The target is a bacterial polymer-forming cytoskeletal protein.

Target sequence: MRKKSYKNLSIIDRELKIEGSIKSAGKLIIKGQVNGTIEGDVVIIAKDGRVNSSATKVSSMTIGGDFQGNLSASRELIVLSTGICSGKVACKDLIVENGGILNAEVSCKTPNSLSTEKELPPFDHSELKEVEK

Starting minibinder: GPPPKYIFRFPLELVKRQRFRVLKGRPIVNLRREGDYIVTEFILLEEEVEIEYIVEEENGIVPIILN

In silico complex, binder last:
């Protein structure tokens, strides 16, 4: 079996409880508890990991444990089958695997249209709505 | 009045994953298991909400568009 090769890897193990601010430049794996703020690149909350964060800013987050609070993921947020994500989330792509739980206000992580006009405008026709079953 | 609410239910064994991309607004998204179903609920707090919502099933993709 080959291990993943990462430039920088940090691990907060199951017995560790962090109160405060974390800044990580590489991959961060959280198996323990974090209460506070996180600024990172690739962050993974393992199955037993628990994060309560008033401000988390990452490129990519994968949630296998519990996240609660405010989260900004510029590239993607993935909630695994064992994961729970609650609070407020700003992200580009949000993926929830079968079994994952999401309870969040979700907004886009998209710049205002004044810089580039590459995104499609909102629907021109609001007359028709796709509705519930 | 109360905000619009959209509820989608899928048999648990048929759903592989769900994908969301919010294009406009700030909907509340509640996704949970209820018995043998996966339930996704959208609460639209604003009048202009656009969401790309894709349900990947074991045998295909079911795109759903909310305006």

Every structure and binding outcome here is a computational prediction, not a measurement.

The first mutant is K5R+P27A. In the binder, Lys5 on strand 1 has no steady target contact, while Pro27 on strand 3 pairs backbone to backbone with target Val106. The mutant is predicted to outperform the start and becomes the current lead. Ala27 keeps the pairing, Arg5 reaches target Leu128, and a shifted pose adds contacts with target Asn103, Glu105 and Cys108. Removing proline may let the strand pair more regularly, though either mutation could be responsible.

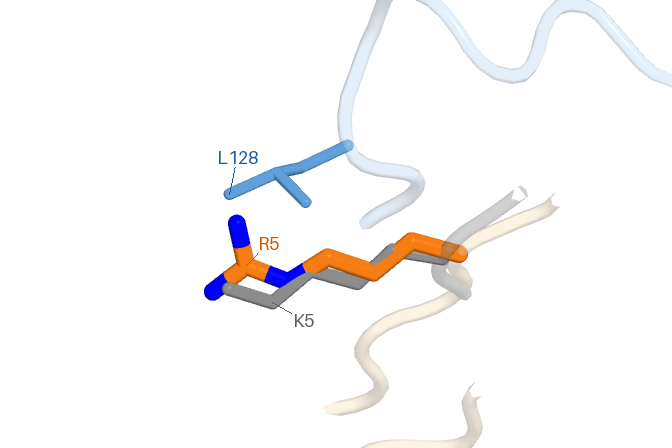
K5R beside target Leu128, with the old side chain gray, the new one orange and the target blue. Dashes in these pictures mark polar contacts in a single prediction; a bond that most other predictions lack is treated as absent in the text.

R26K+V29Q changes the binder's loop residue Arg26, which salt-bridges to target Glu105, and its strand 3 residue Val29, which rests against target Leu102 and Val106. Predicted binding is weaker than in the current lead. Lysine keeps the salt bridge, but glutamine loses Leu102. A polar amide on that nonpolar surface is the likelier culprit, although neither mutation is tested alone.

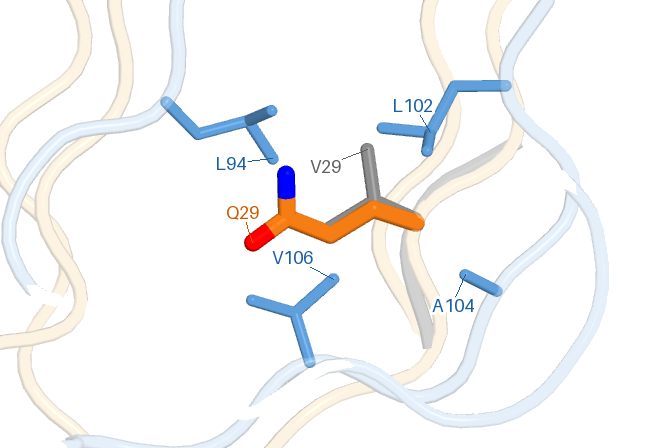
V29Q with target Leu94, Leu102, Ala104 and Val106.

K24Q+V49A alters binder Lys24 on strand 2 and Val49 in a loop, neither in steady contact with the target. The pair produces no net change in predicted binding. Gln24 only grazes target Cys108 and Ala49 makes no lasting contact, so the lead stays as it is.

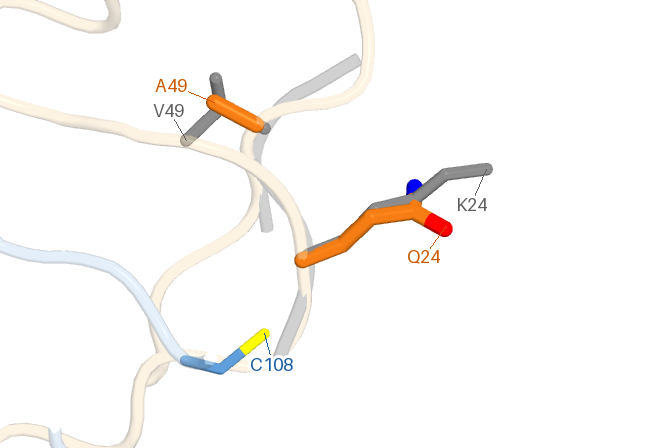
K24Q+V49A with target Cys108.

F10V shrinks a binder side chain on strand 1 that has no regular partner on the target. This mutant is predicted to perform like the current lead and is not kept. Valine finds no partner either, suggesting that the ring matters little to the interface.

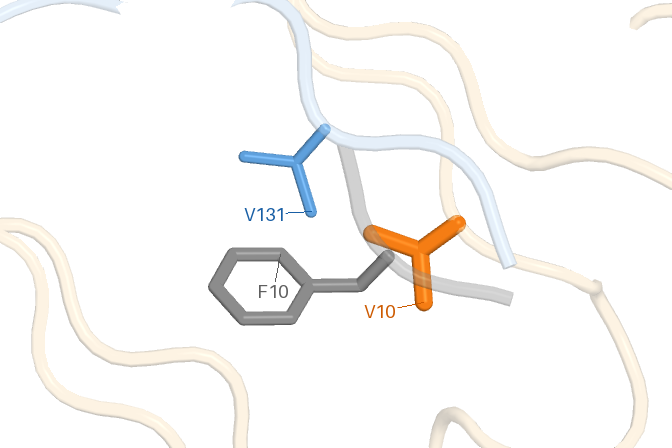
F10V with target Val131.

Y6F+V29M removes the hydroxyl from binder Tyr6, which touches target Lys129, and lengthens binder Val29 over target Leu102 and Val106. Modelled binding is about as strong as in the current lead, which stays. Met29 also reaches target Leu94, while Phe6 loses its contact. Methionine seems to suit this hydrophobic patch, though a gain and a loss could be cancelling.

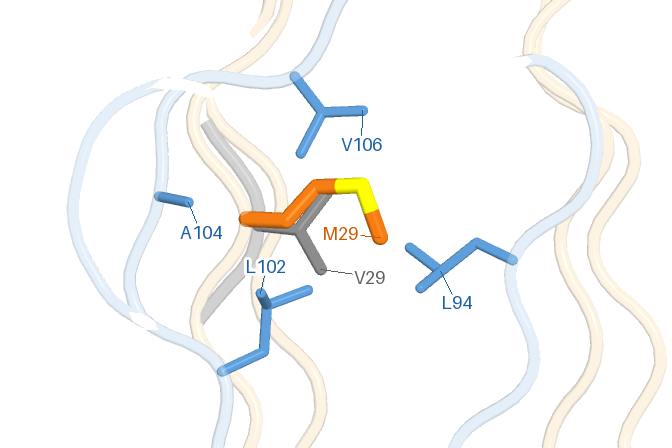
V29M with target Leu94, Leu102, Ala104 and Val106.

L31F puts a ring on binder strand 3, where Leu31 touches target Val96 and pairs with the backbone of target Leu102. It produces a predicted loss in binding. Phe31 keeps both interactions and adds side-chain contact with Leu102, but the pose moves and packing against target Glu105, Leu128 and Val131 is lost. The ring may be too bulky for the paired strands to sit comfortably.

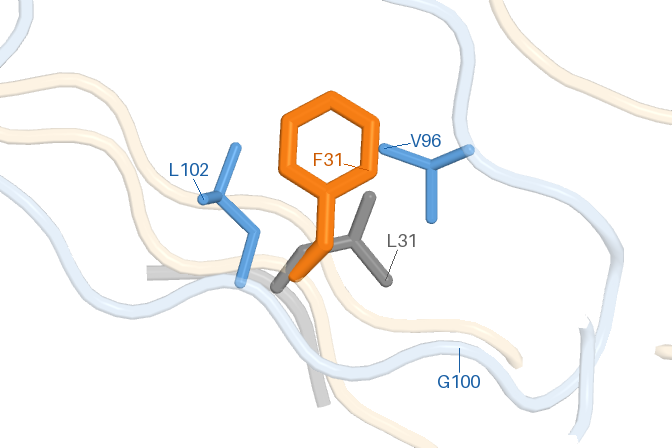
L31F with target Val96, Gly100 and Leu102.

L31V shortens that same binder leucine beside target Val96. The mutant is predicted to outperform the current lead and replaces it. Val31 touches both Val96 and Leu102 of the target and keeps the backbone pairing. Binder Asn30 now hydrogen-bonds to the Leu102 backbone, and binder Ile38 meets target Asn98. Phenylalanine reaches the same hydrophobic pair, so valine's advantage probably lies in its compact, beta-branched shape, which favors strands. The contacts with target Leu128 and Val131 disappear here too, so they look dispensable.

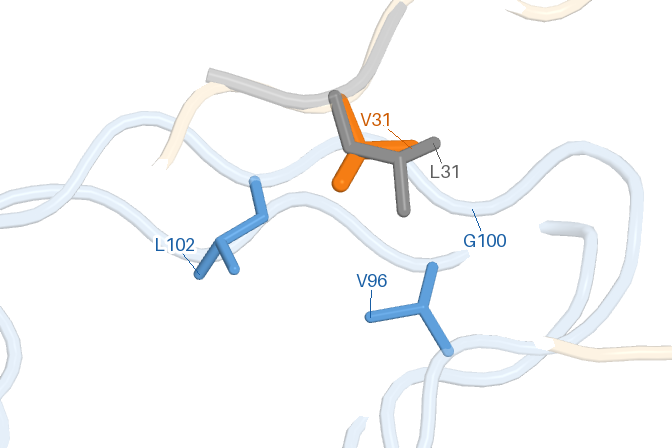
L31V with target Val96, Gly100 and Leu102.

E47I replaces a binder loop glutamate that only brushes target Leu128. Computed binding is about as strong as in the current lead, so Glu47 stays. Isoleucine makes no steady contact, and its hydrophobic surface presumably goes unused.

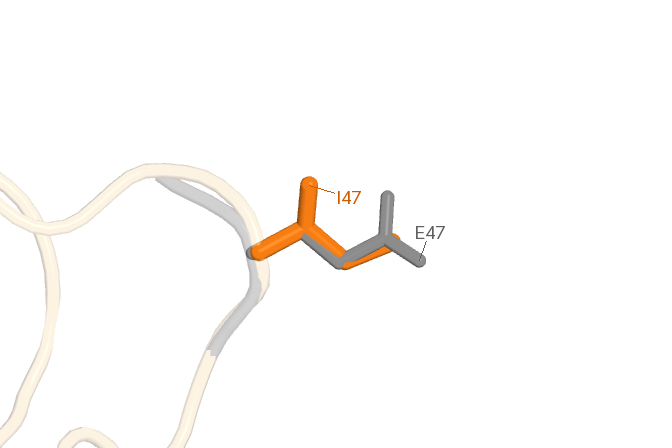
E47I in a binder loop, with no target residue near enough to draw.

A27L enlarges the binder alanine whose backbone pairs with target Val106. It produces no net change in predicted binding and is left out. Leucine makes the same hydrogen bond and nothing more, which suggests this position contributes mainly through its backbone.

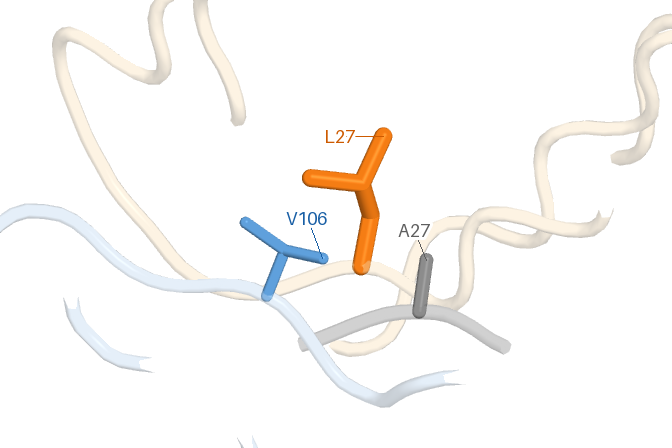
A27L with target Val106.

V15T+I38H changes two binder residues around target Asn98: Val15 in a loop bonds to it through the backbone, and Ile38 on strand 4 leans against it. The mutant is predicted to underperform the current lead. Both interactions survive and His38 adds a hydrogen bond to Asn98, but binder Val31 slips off target Val96. The extra polarity may disturb nearby packing, though the blame cannot be divided.

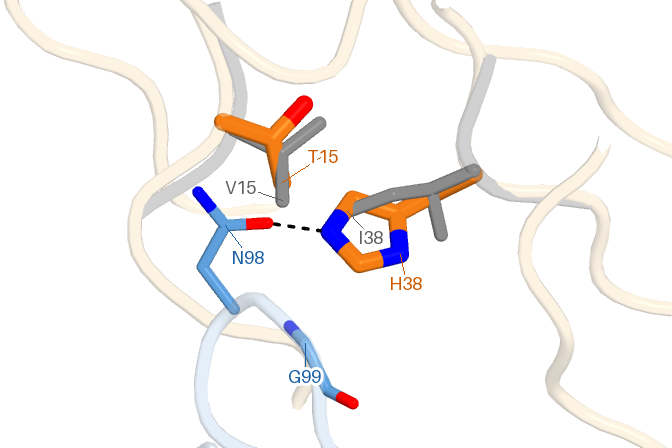
V15T+I38H with target Asn98 and Gly99.

R26V removes the binder arginine that lies against target Glu105 and pairs with its charge. Predicted binding is weaker than in the current lead. Val26 only skims target Val106 and Ser107, and the backbone bond to Val106 passes from binder Ala27 to Ile28. The lost salt bridge is a likely cause, and it may also help keep the strands aligned.

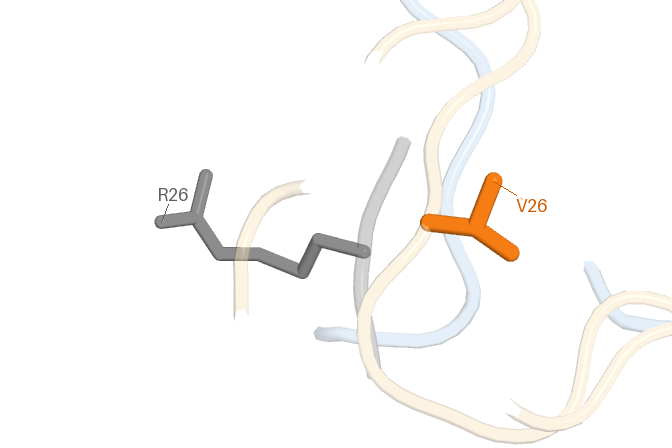
R26V in a binder loop, with no target residue near enough to draw.

K16L+L23I falls on binder strand 2, where Lys16 pairs with the backbone of target Asn98 and Leu23 lightly touches target Cys108. It leaves predicted binding about the same and is not carried forward. Both contacts persist, as seems reasonable when neither depends much on the side chain.

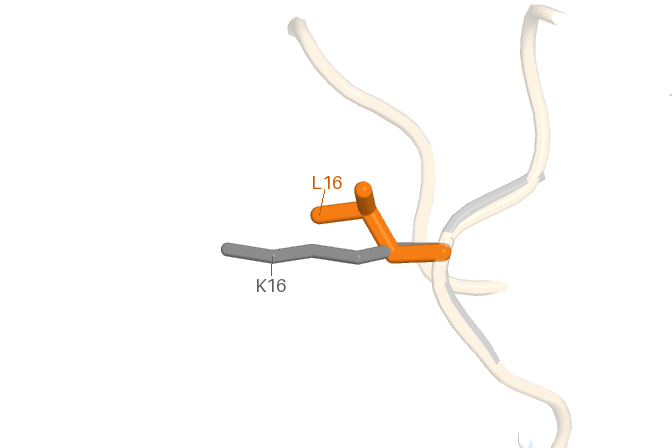
K16L on binder strand 2, with no target residue near enough to draw.

V15S makes binder Val15, whose backbone bonds to target Asn98, small and polar. The mutant is predicted to underperform the current lead. The pose shifts but serine keeps that bond, so the contacts don't explain the loss. Valine's nonpolar bulk may support the shape of the loop.

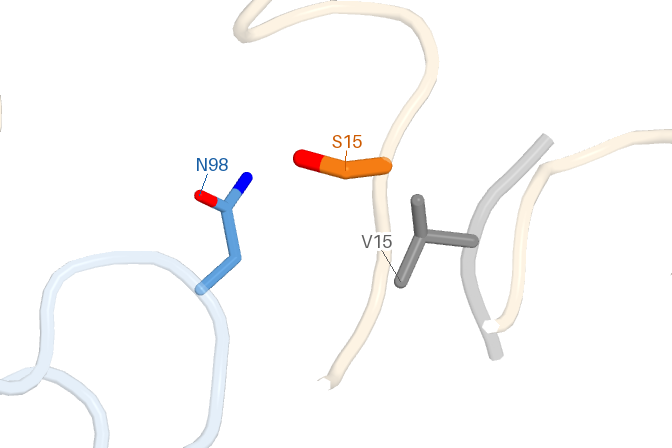
V15S with target Asn98.

F20V+R26M trims binder Phe20, which lies across target Leu94 and Val96 from strand 2, and removes the charge that binder Arg26 offers target Glu105. Predicted binding is far weaker than in the current lead. The binder can no longer be placed reliably, so there are no new contacts to interpret. Giving up a large hydrophobic side chain and a salt bridge together plausibly costs too much, but the share due to Phe20 is unknown.

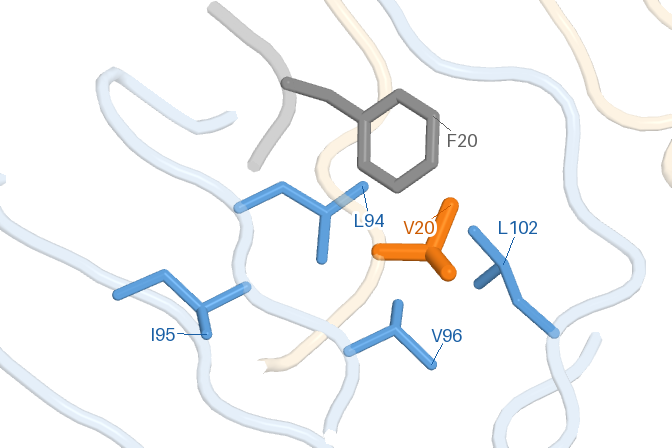
F20V overlaid on the lead's pose, with target Leu94, Ile95, Val96 and Leu102.

V15A+V31D changes the binder's loop valine beside target Asn98 and its strand 3 valine against target Val96 and Leu102. It produces a large predicted loss in binding. Ala15 keeps its backbone bond. Asp31 stays paired, touches target Ile101 and adds hydrogen bonds to target Leu102 and Asn103, but no longer packs against Val96 or Leu102. A carboxylate probably suits that greasy surface poorly, and V15S suggests that losing Val15 may contribute too.

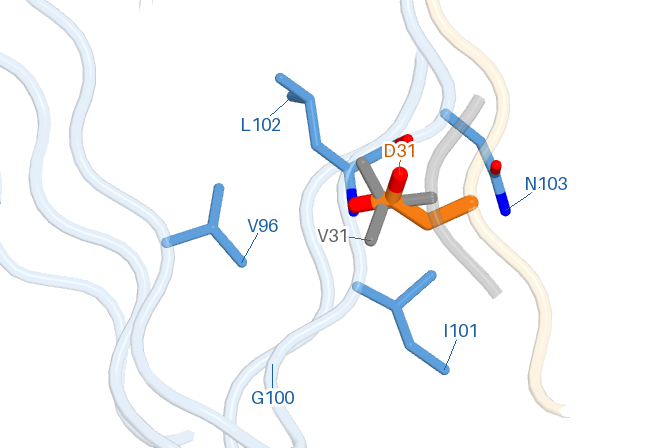
V31D with target Val96, Gly100, Ile101, Leu102 and Asn103.

L12V+N30H alters binder Leu12, a loop residue whose backbone bonds to target Asn98, and binder Asn30 on strand 3, which hydrogen-bonds to target Asn103 and the Leu102 backbone. The mutant is predicted to perform like the current lead and is not kept. Val12 retains its bond, while His30 bonds to and rests against Asn103 but lets go of Leu102. These changes and others across the interface may roughly balance.

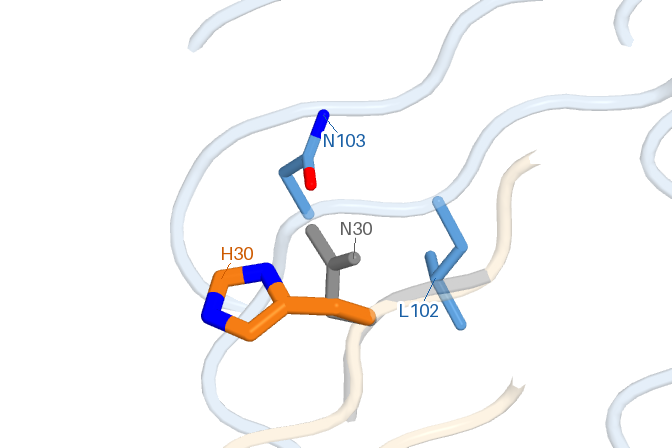
N30H with target Leu102 and Asn103.

V29I+E57L adds a carbon to binder Val29, over target Leu102 and Val106, and replaces binder Glu57 on strand 5, which has no steady target contact. Predicted binding is stronger than in the current lead, and both mutations are kept. Ile29 holds the same partners, including its backbone bond to target Ala104. Leu57 stays off the target, and binder Tyr6 gains contact with target Val131. Isoleucine may fill the patch better while remaining beta-branched, but an indirect effect of Leu57 is also possible.

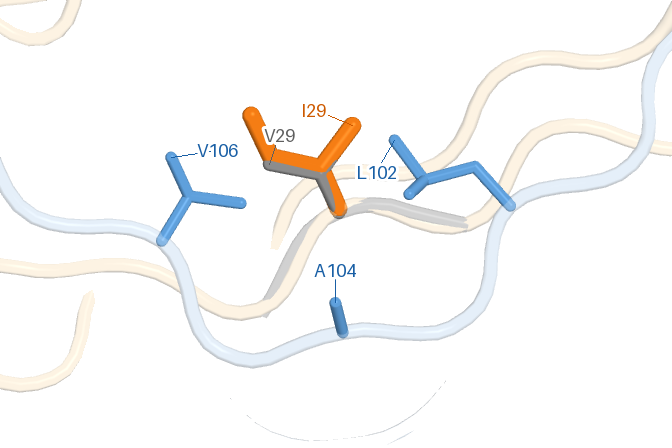
V29I with target Leu102, Ala104 and Val106.

The best design overall is K5R+P27A+V29I+L31V+E57L, predicted to bind far better than the start, with a confidently modelled interface.

Final sequence: GPPPRYIFRFPLELVKRQRFRVLKGRAIINVRREGDYIVTEFILLEEEVEIEYIVELENGIVPIILN

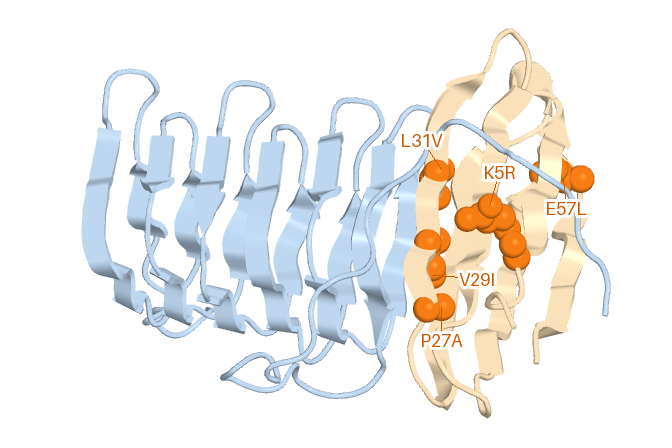
The final complex, with the target pale blue, the binder pale orange and the side chains that differ from the start as orange spheres.

For this target, the predictions favor a binder that pairs with two exposed strands. Binder positions 16, 18 and 20 bond to the backbone of target Asn98, Val96 and Leu94, while binder positions 27, 29 and 31 do the same with target Val106, Ala104 and Leu102. The nonpolar surface along those strands is best served by Phe20, Val22, Ile29 and Val31 in the binder, with the clearest evidence for a compact valine at 31. Alanine and leucine do equally well at 27, and valine is preferred at 15.

The favored design also matches target Glu97, Asp93 and Glu105 with binder Arg17, Arg21 and Arg26, although only the last of these is varied. The predictions argue against removing the positive charge at 26, putting an aromatic ring at 31 or making position 15 polar. On the less direct evidence of double mutants, they also disfavor a polar residue at 29, an acid at 31 and a smaller side chain at 20.